Side-chain swaps in a minibinder against a DUF1330 protein

The target was a DUF1330 domain-containing protein from Alteromonadales. Its site combined a helical face, bearing both hydrophobic and charged side chains, with a neighbouring strand and a polar loop.

Target sequence: MKCYVITNYSVDQNKLDEYLEYTKKATEITTKFGGRLLVASQENQVVEGHPENIIAVIEFDSKEQAQMWYTSEEYTAIKDLRTKVTIAGWLIFSDEFKL

Starting minibinder, 94 residues: GIEEQARRILEKIIEQYGLDEEDKEILRKYADFLLDNQDFIEENSEIKSYKKLFADIVKLFKKKYGVKLSKRIRKIFFRYLITFLIILAIAANQ

Here is the predicted structure of the unmutated complex.
Amino acid sequence: MKCYVITNYSVDQNKLDEYLEYTKKATEITTKFGGRLLVASQENQVVEGHPENIIAVIEFDSKEQAQMWYTSEEYTAIKDLRTKVTIAGWLIFSDEFKL
Amino acid sequence: GIEEQARRILEKIIEQYGLDEEDKEILRKYADFLLDNQDFIEENSEIKSYKKLFADIVKLFKKKYGVKLSKRIRKIFFRYLITFLIILAIAANQ
Repeated sequence: MKCYVITNYSVDQNKLDEYLEYTKKATEITTKFGGRLLVASQENQVVEGHPENIIAVIEFDSKEQAQMWYTSEEYTAIKDLRTKVTIAGWLIFSDEFKL
Repeated sequence: GIEEQARRILEKIIEQYGLDEEDKEILRKYADFLLDNQDFIEENSEIKSYKKLFADIVKLFKKKYGVKLSKRIRKIFFRYLITFLIILAIAANQ
């Protein structure tokens, strides 16, 4: 059963270069752990509500694989690069809806 | 692909800033310039600071198009360069 890591956040526009460093490292680590980046958008059409501007969706083959990625030494070593520049937002794991 | 993502984000940035037609055209030329020099930008992003890379890109752009850039447009140029590099980093790992 696949698992989706869904993020919605905004970053300090004066620290976009620091965010880029996170992104370069994070994409390598995500791929290493079998994550597939399905959505990565900094500009989204807001139909209703007040989301932050960045949406990312990463597909993993299982929740266990997503947890291995998130708690890995590799990802843990760079997580602060993202959280240090983040103004607001959240990250969740959501299971595939499959009957 | 990279070109479609880069152009889509550029147009959203243009809408966000409420630019006049002259500045919109400068930004569209800038996106074209980055796409045309993608290999140079990728290679130099691995060996230069982003501020140094940006300064080099602006120098080359101004030389090619013979334009002066306001402080506001330079700020947009830098943000777009970082966004472009994010797109390239994602593409390199697909």

All structures and binding effects described here were computed rather than measured. Initially, binder helix 4 laid I82, L85 and I86 around target L20, while binder Y50 met the same target helix and binder K12 reached the loop at target E43. Each step was made on the best design so far, called the parent.

The first step swapped I to L at position 82, in helix 4, where isoleucine touched target L16, D17 and L20. The swap left a far stronger predicted binder, which became the parent. Leucine kept L16 and D17, while binder R79 gained a hydrogen bond to target N14 and binder Y50 lost one to target K24. Branching farther from the backbone may have suited this helical position, although the contacts alone did not explain so large a gain.

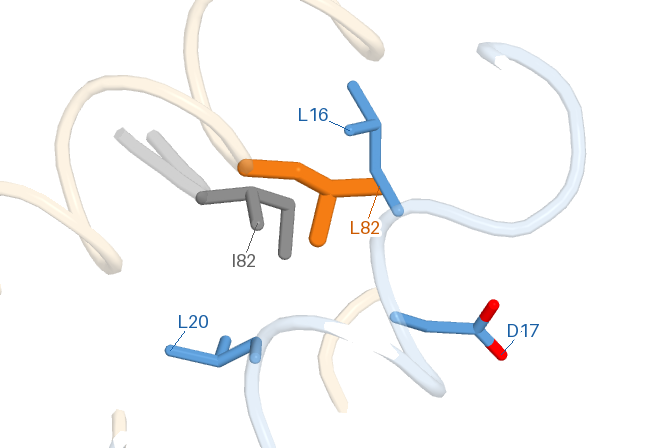
I to L at position 82 beside target L16, D17 and L20, with the old side chain gray, the new one orange and target residues blue. These views use one predicted model apiece and draw its polar contacts as dashes; some don't hold up in repeat predictions, and the text doesn't count them.

The second step swapped I to R at position 9, E to D at 46 and I to Q at 86. Binder I9 had touched target Q42, E46 had grazed target K24, and I86 had rested on target Y19, L20 and Q42. Predicted binding was greatly reduced. R9 and D46 formed salt bridges with target E43 and K24, respectively, but Q86 barely reached the target. The new charge pairs probably could not repay the lost hydrophobic packing.

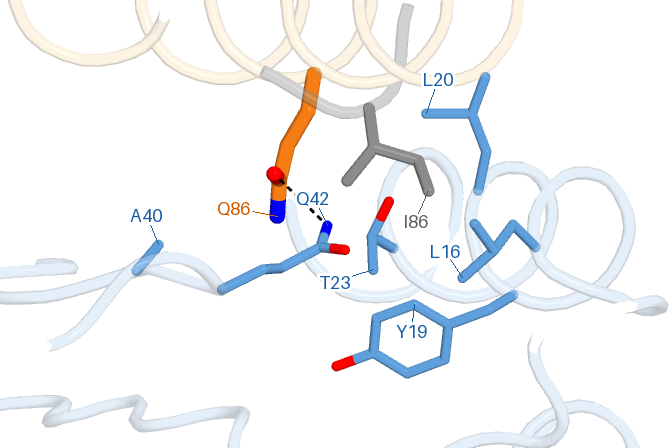
I to Q at position 86, with target Y19, L20, T23 and Q42.

The third step swapped K to R at position 12, L to S at 82, L to V at 85 and I to M at 86. Lysine had touched target E43, and the other three had covered target L16, D17, Y19, L20 and Q42. Modelled affinity moved sharply downward. The binder shifted, with S82 hydrogen-bonding to target Q42 and M86 lying against target T23 and Q42. Thinner hydrophobic cover of the target helix was a plausible cause.

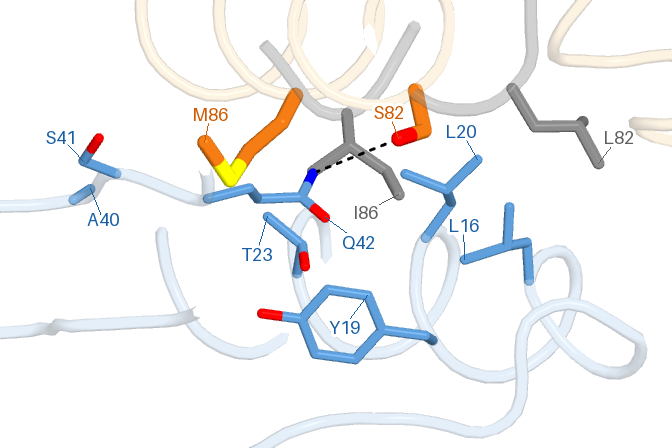
I to M at position 86 and L to S at 82, with target L16, Y19, L20, T23 and Q42.

The fourth step swapped Q to E at position 5, I to V at 9 and Y to F at 50. The first two had contacted target S41 and Q42, while the tyrosine, in helix 3, touched target D17 and L20 and hydrogen-bonded to E21. Predicted affinity roughly equalled that of the parent, which was retained. In a shifted pose, E5 lost steady contact, V9 met target E43, and F50 lay on target L16 and L20. New packing may have offset the lost polar contacts.

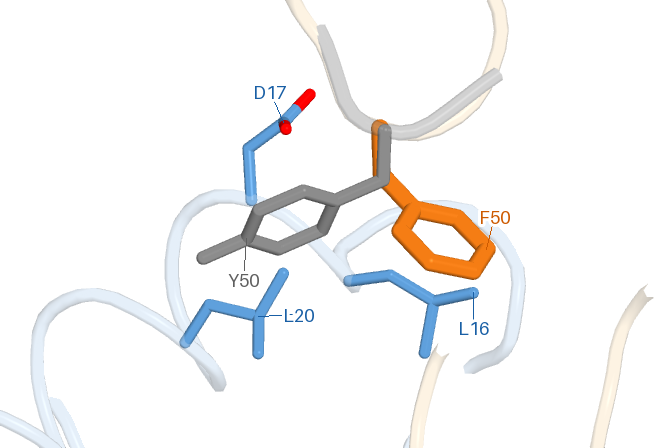
Y to F at position 50 near target L16, D17 and L20, with the old binder overlaid on the new pose.

The fifth step swapped Q to N at position 5, Y to F at 50, L to N at 82 and A to M at 89. Glutamine had contacted target S41 and Q42, tyrosine and leucine had flanked target D17, and alanine had skimmed target L20, T23, K24 and T27. The result was a far weaker predicted binder. It could not be placed reliably, so contacts offered no explanation, though a polar residue at 82 was one suspect.

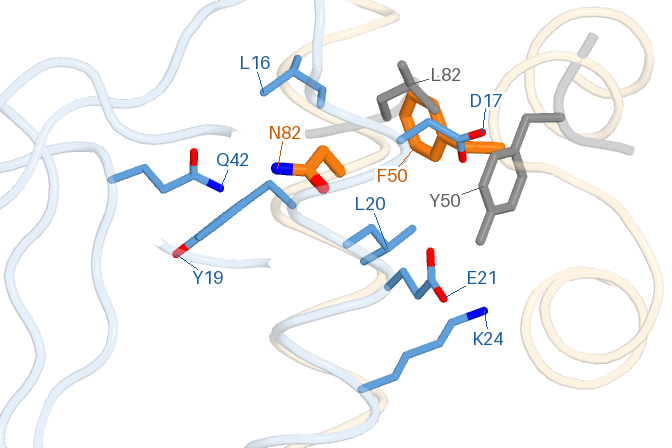
Y to F at position 50 and L to N at 82, with target L16, D17, L20 and E21.

The sixth step swapped R to Y at position 79, L to F at 85, A to P at 89 and Q to D at 94. Arginine had hydrogen-bonded to target N14 and leucine had touched target L20, while alanine and glutamine brushed the target helix and L37, respectively. Computed binding was much reduced, and no dependable arrangement emerged. Proline, which lacks a backbone hydrogen-bond donor, may have disrupted helix 4.

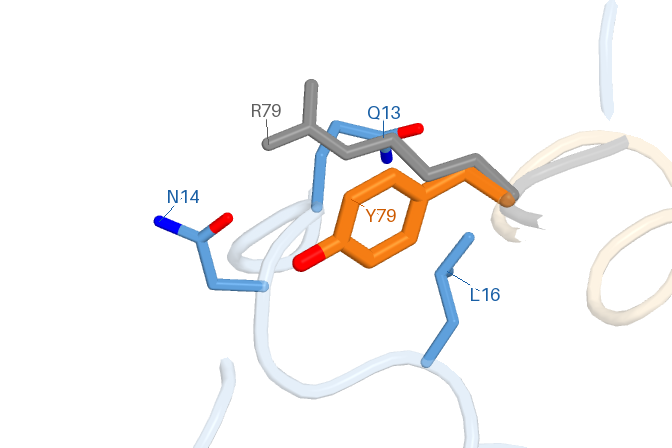
R to Y at position 79 near target Q13, N14 and L16, with the variant overlaid on the earlier pose.

The seventh step swapped L to V at position 82, N to H at 93 and Q to V at 94. These residues had touched target L16 and D17, T27, and, faintly, L37. Expected affinity fell steeply. H93 hydrogen-bonded to target T27, V94 made no lasting contact, and V82 touched target L16 and L20. Valine branches next to the backbone, like the original isoleucine, and may have undone the benefit of leucine.

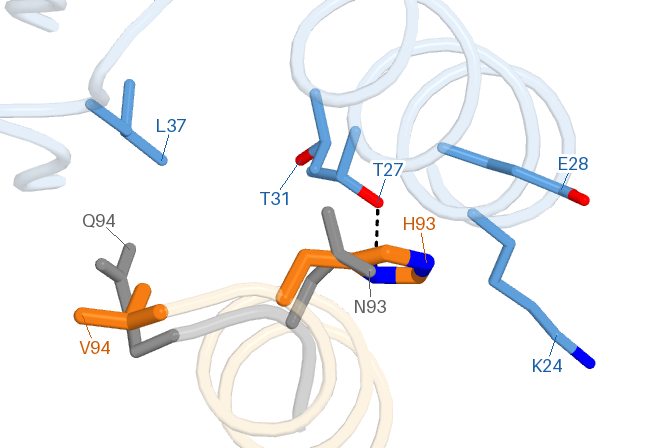
N to H at position 93 and Q to V at 94, with target T27, E28, T31 and L37.

The eighth step swapped K to M at position 12, L to Q at 85 and A to D at 89. Lysine had met target E43, leucine had rested on target L20, and alanine had grazed the same helix. Predicted affinity trailed far behind the parent's. No trustworthy pose was obtained, but placing polar and charged groups near target L20 was probably costly.

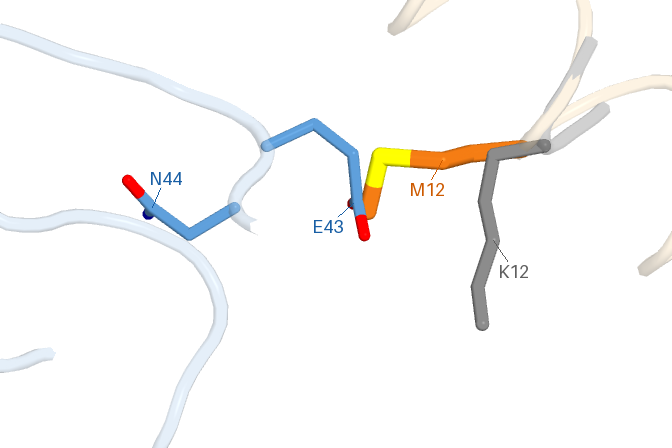
K to M at position 12 near target E43 and N44, with the variant overlaid on the earlier pose.

The ninth step swapped I to Q at position 9, Y to F at 50, D to L at 56 and A to I at 89. Isoleucine had touched target Q42, and tyrosine target D17, L20 and E21. Aspartate had no steady partner, and alanine only skimmed the target helix. The swaps left a stronger predicted binder, the new parent. The pose shifted, I89 packed against target T23 and K24, and binder R79 formed a salt bridge with target E43. Q9 made only light contact and L56 no steady contact. The salt bridge and F50's contacts had also appeared in the fourth step without net benefit, so fuller packing at 89 was a likely, though unisolated, contributor.

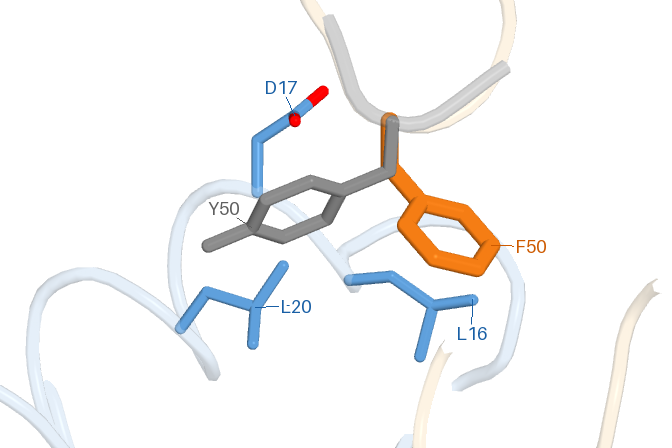
Y to F at position 50 beside target L16, D17 and L20, with the old binder superposed on the new pose.

The tenth step swapped F to A at position 78, where the ring lay on target L16. Predicted binding was essentially unchanged, and the parent stayed. Alanine made no steady contact, suggesting that the ring's packing had added little.

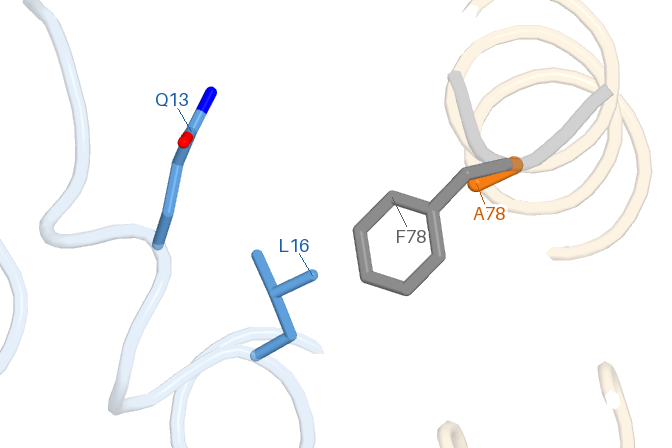
F to A at position 78, with target Q13 and L16.

The eleventh step swapped K to T at position 12, F to R at 78 and T to A at 83. Lysine had touched target E43, phenylalanine had touched target L16, and threonine had hydrogen-bonded to target Q42. Modelled affinity moved upward, and this design became the parent. T12 spanned target E43 and N44, R78 hydrogen-bonded to the side chain and backbone of target Q13, and A83 rested on target Q42. Binder N93 also gained a hydrogen bond to target T31. The added polar contacts plausibly helped, although no swap was tested alone.

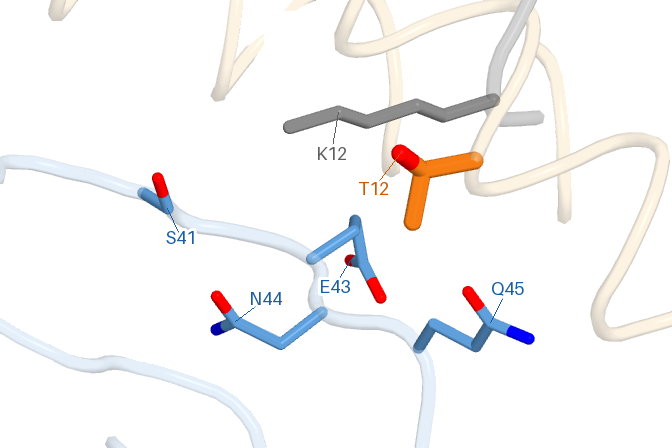
K to T at position 12, with target S41, E43, N44 and Q45.

The twelfth step swapped Q to R at position 9, F to L at 50, A to V at 83 and I to V at 86. Glutamine had hydrogen-bonded to the target backbone at Q42 and E43. Phenylalanine had touched target L16 and D17, alanine target Q42, and isoleucine target Y19, T23 and Q42. Computed affinity fell far short of the parent's. R9 bonded instead to the backbone of target A40, V86 no longer reached target T23, and the hydrogen bonds to target Q13 and T31 disappeared. These scattered losses probably added up.

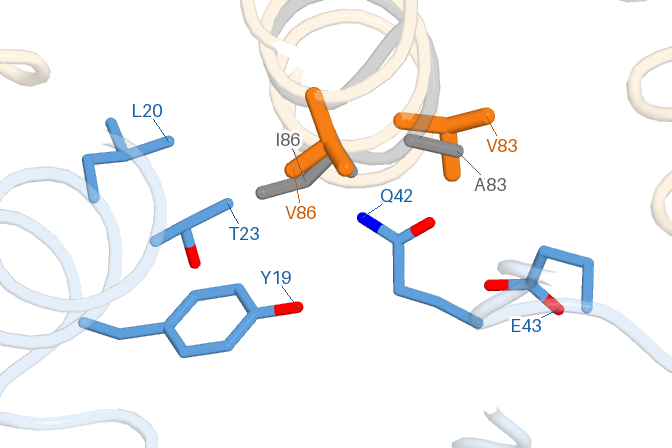
I to V at position 86 and A to V at 83, with target Y19, T23, Q42 and E43.

The thirteenth step swapped Q to V at position 9, T to A at 12, L to F at 82 and A to S at 83. Leucine had covered target L16, Y19 and L20, and the others had lined target S41 through N44. This left a weaker predicted binder. F82 kept leucine's partners and S83 hydrogen-bonded to target Q42, but V9 lost the backbone bonds and A12 lost target N44. A looser hold on the loop may have been responsible.

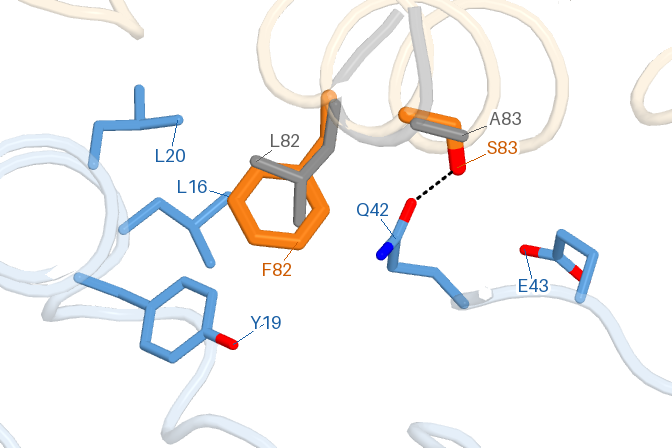
L to F at position 82 and A to S at 83, with target L16, Y19, L20 and Q42.

The fourteenth step swapped N to M at position 93, where asparagine hydrogen-bonded to target T31 and the backbone of T27. Expected binding was about the same, so the parent was kept. Methionine lay along target K24, T27 and E28, apparently exchanging hydrogen bonds for packing of similar worth.

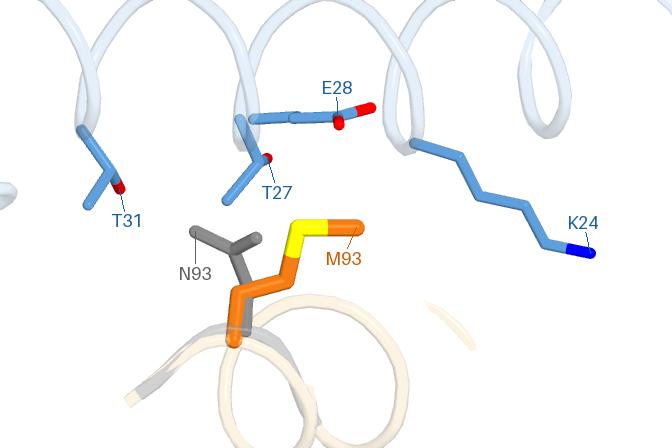
N to M at position 93, with target K24, T27, E28 and T31.

The fifteenth step swapped I to W at position 89, where isoleucine sat against target L20, T23 and K24. Predicted affinity dropped sharply. Tryptophan retained T23 and K24 but lost L20, and its rigid ring was probably too bulky to fit well between the helices.

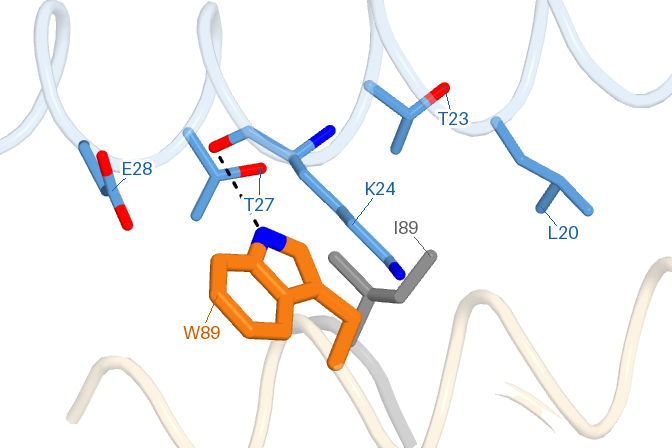
I to W at position 89, with target L20, T23, K24 and T27.

The sixteenth step swapped T to S at position 12, E to I at 15 and F to L at 50. Threonine had touched target E43 and N44, glutamate had grazed target Q45, and phenylalanine had met target L16 and D17. Modelled affinity trailed that of the parent. I15 packed against target Q45 and L50 kept the ring's partners, but S12 lost target E43 and binder R78 lost its bond to the side chain of target Q13. Those losses may have outweighed the new packing.

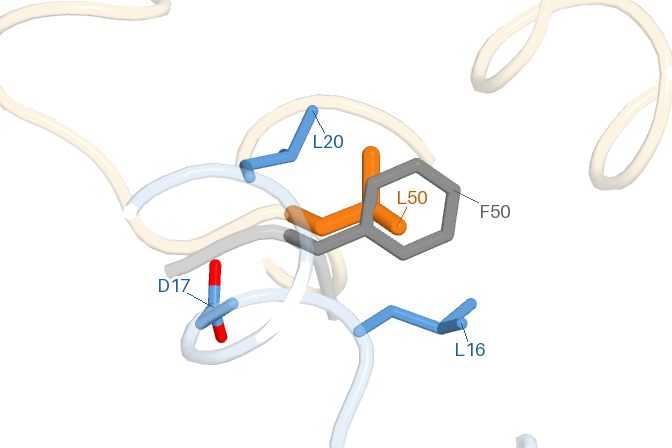
F to L at position 50, with target L16, D17 and L20.

The best design came from the eleventh step and was predicted to bind far better than the starting one. It carried Q9, T12, F50, L56, R78, L82, A83 and I89.

Final sequence: GIEEQARRQLETIIEQYGLDEEDKEILRKYADFLLDNQDFIEENSEIKSFKKLFALIVKLFKKKYGVKLSKRIRKIFRRYLLAFLIILIIAANQ

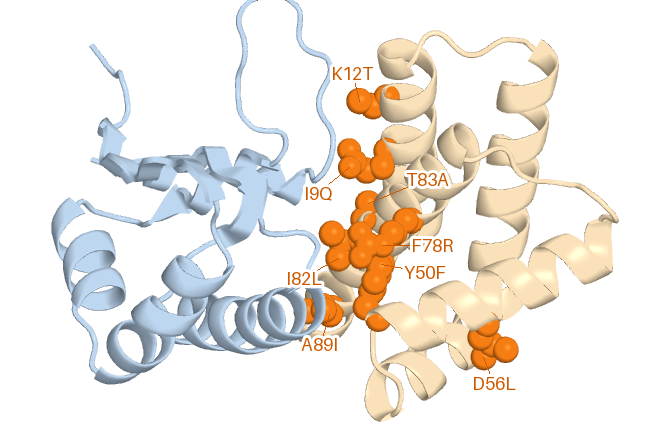
The final complex, with the target pale blue, the binder pale orange and side chains that differ from the start as orange spheres.

Overall, the predictions favored medium-sized aliphatic side chains on binder helix 4, with L82, L85, I86 and I89 covering target L16, Y19, L20 and T23. The clearest evidence, from single swaps, was for leucine over isoleucine at 82 and isoleucine over tryptophan at 89. Around this core, the favored design placed F50 on target L16, a small A83 on target Q42, and polar groups at the edges: Q9 and T12 along the target loop, R79 against target E43 and R78 against target Q13. Position 93 accepted either asparagine or methionine. The predictions disfavored great bulk at 89 and, on the less direct evidence of combined swaps, polar or shortened core residues, proline within helix 4 and leucine at 50.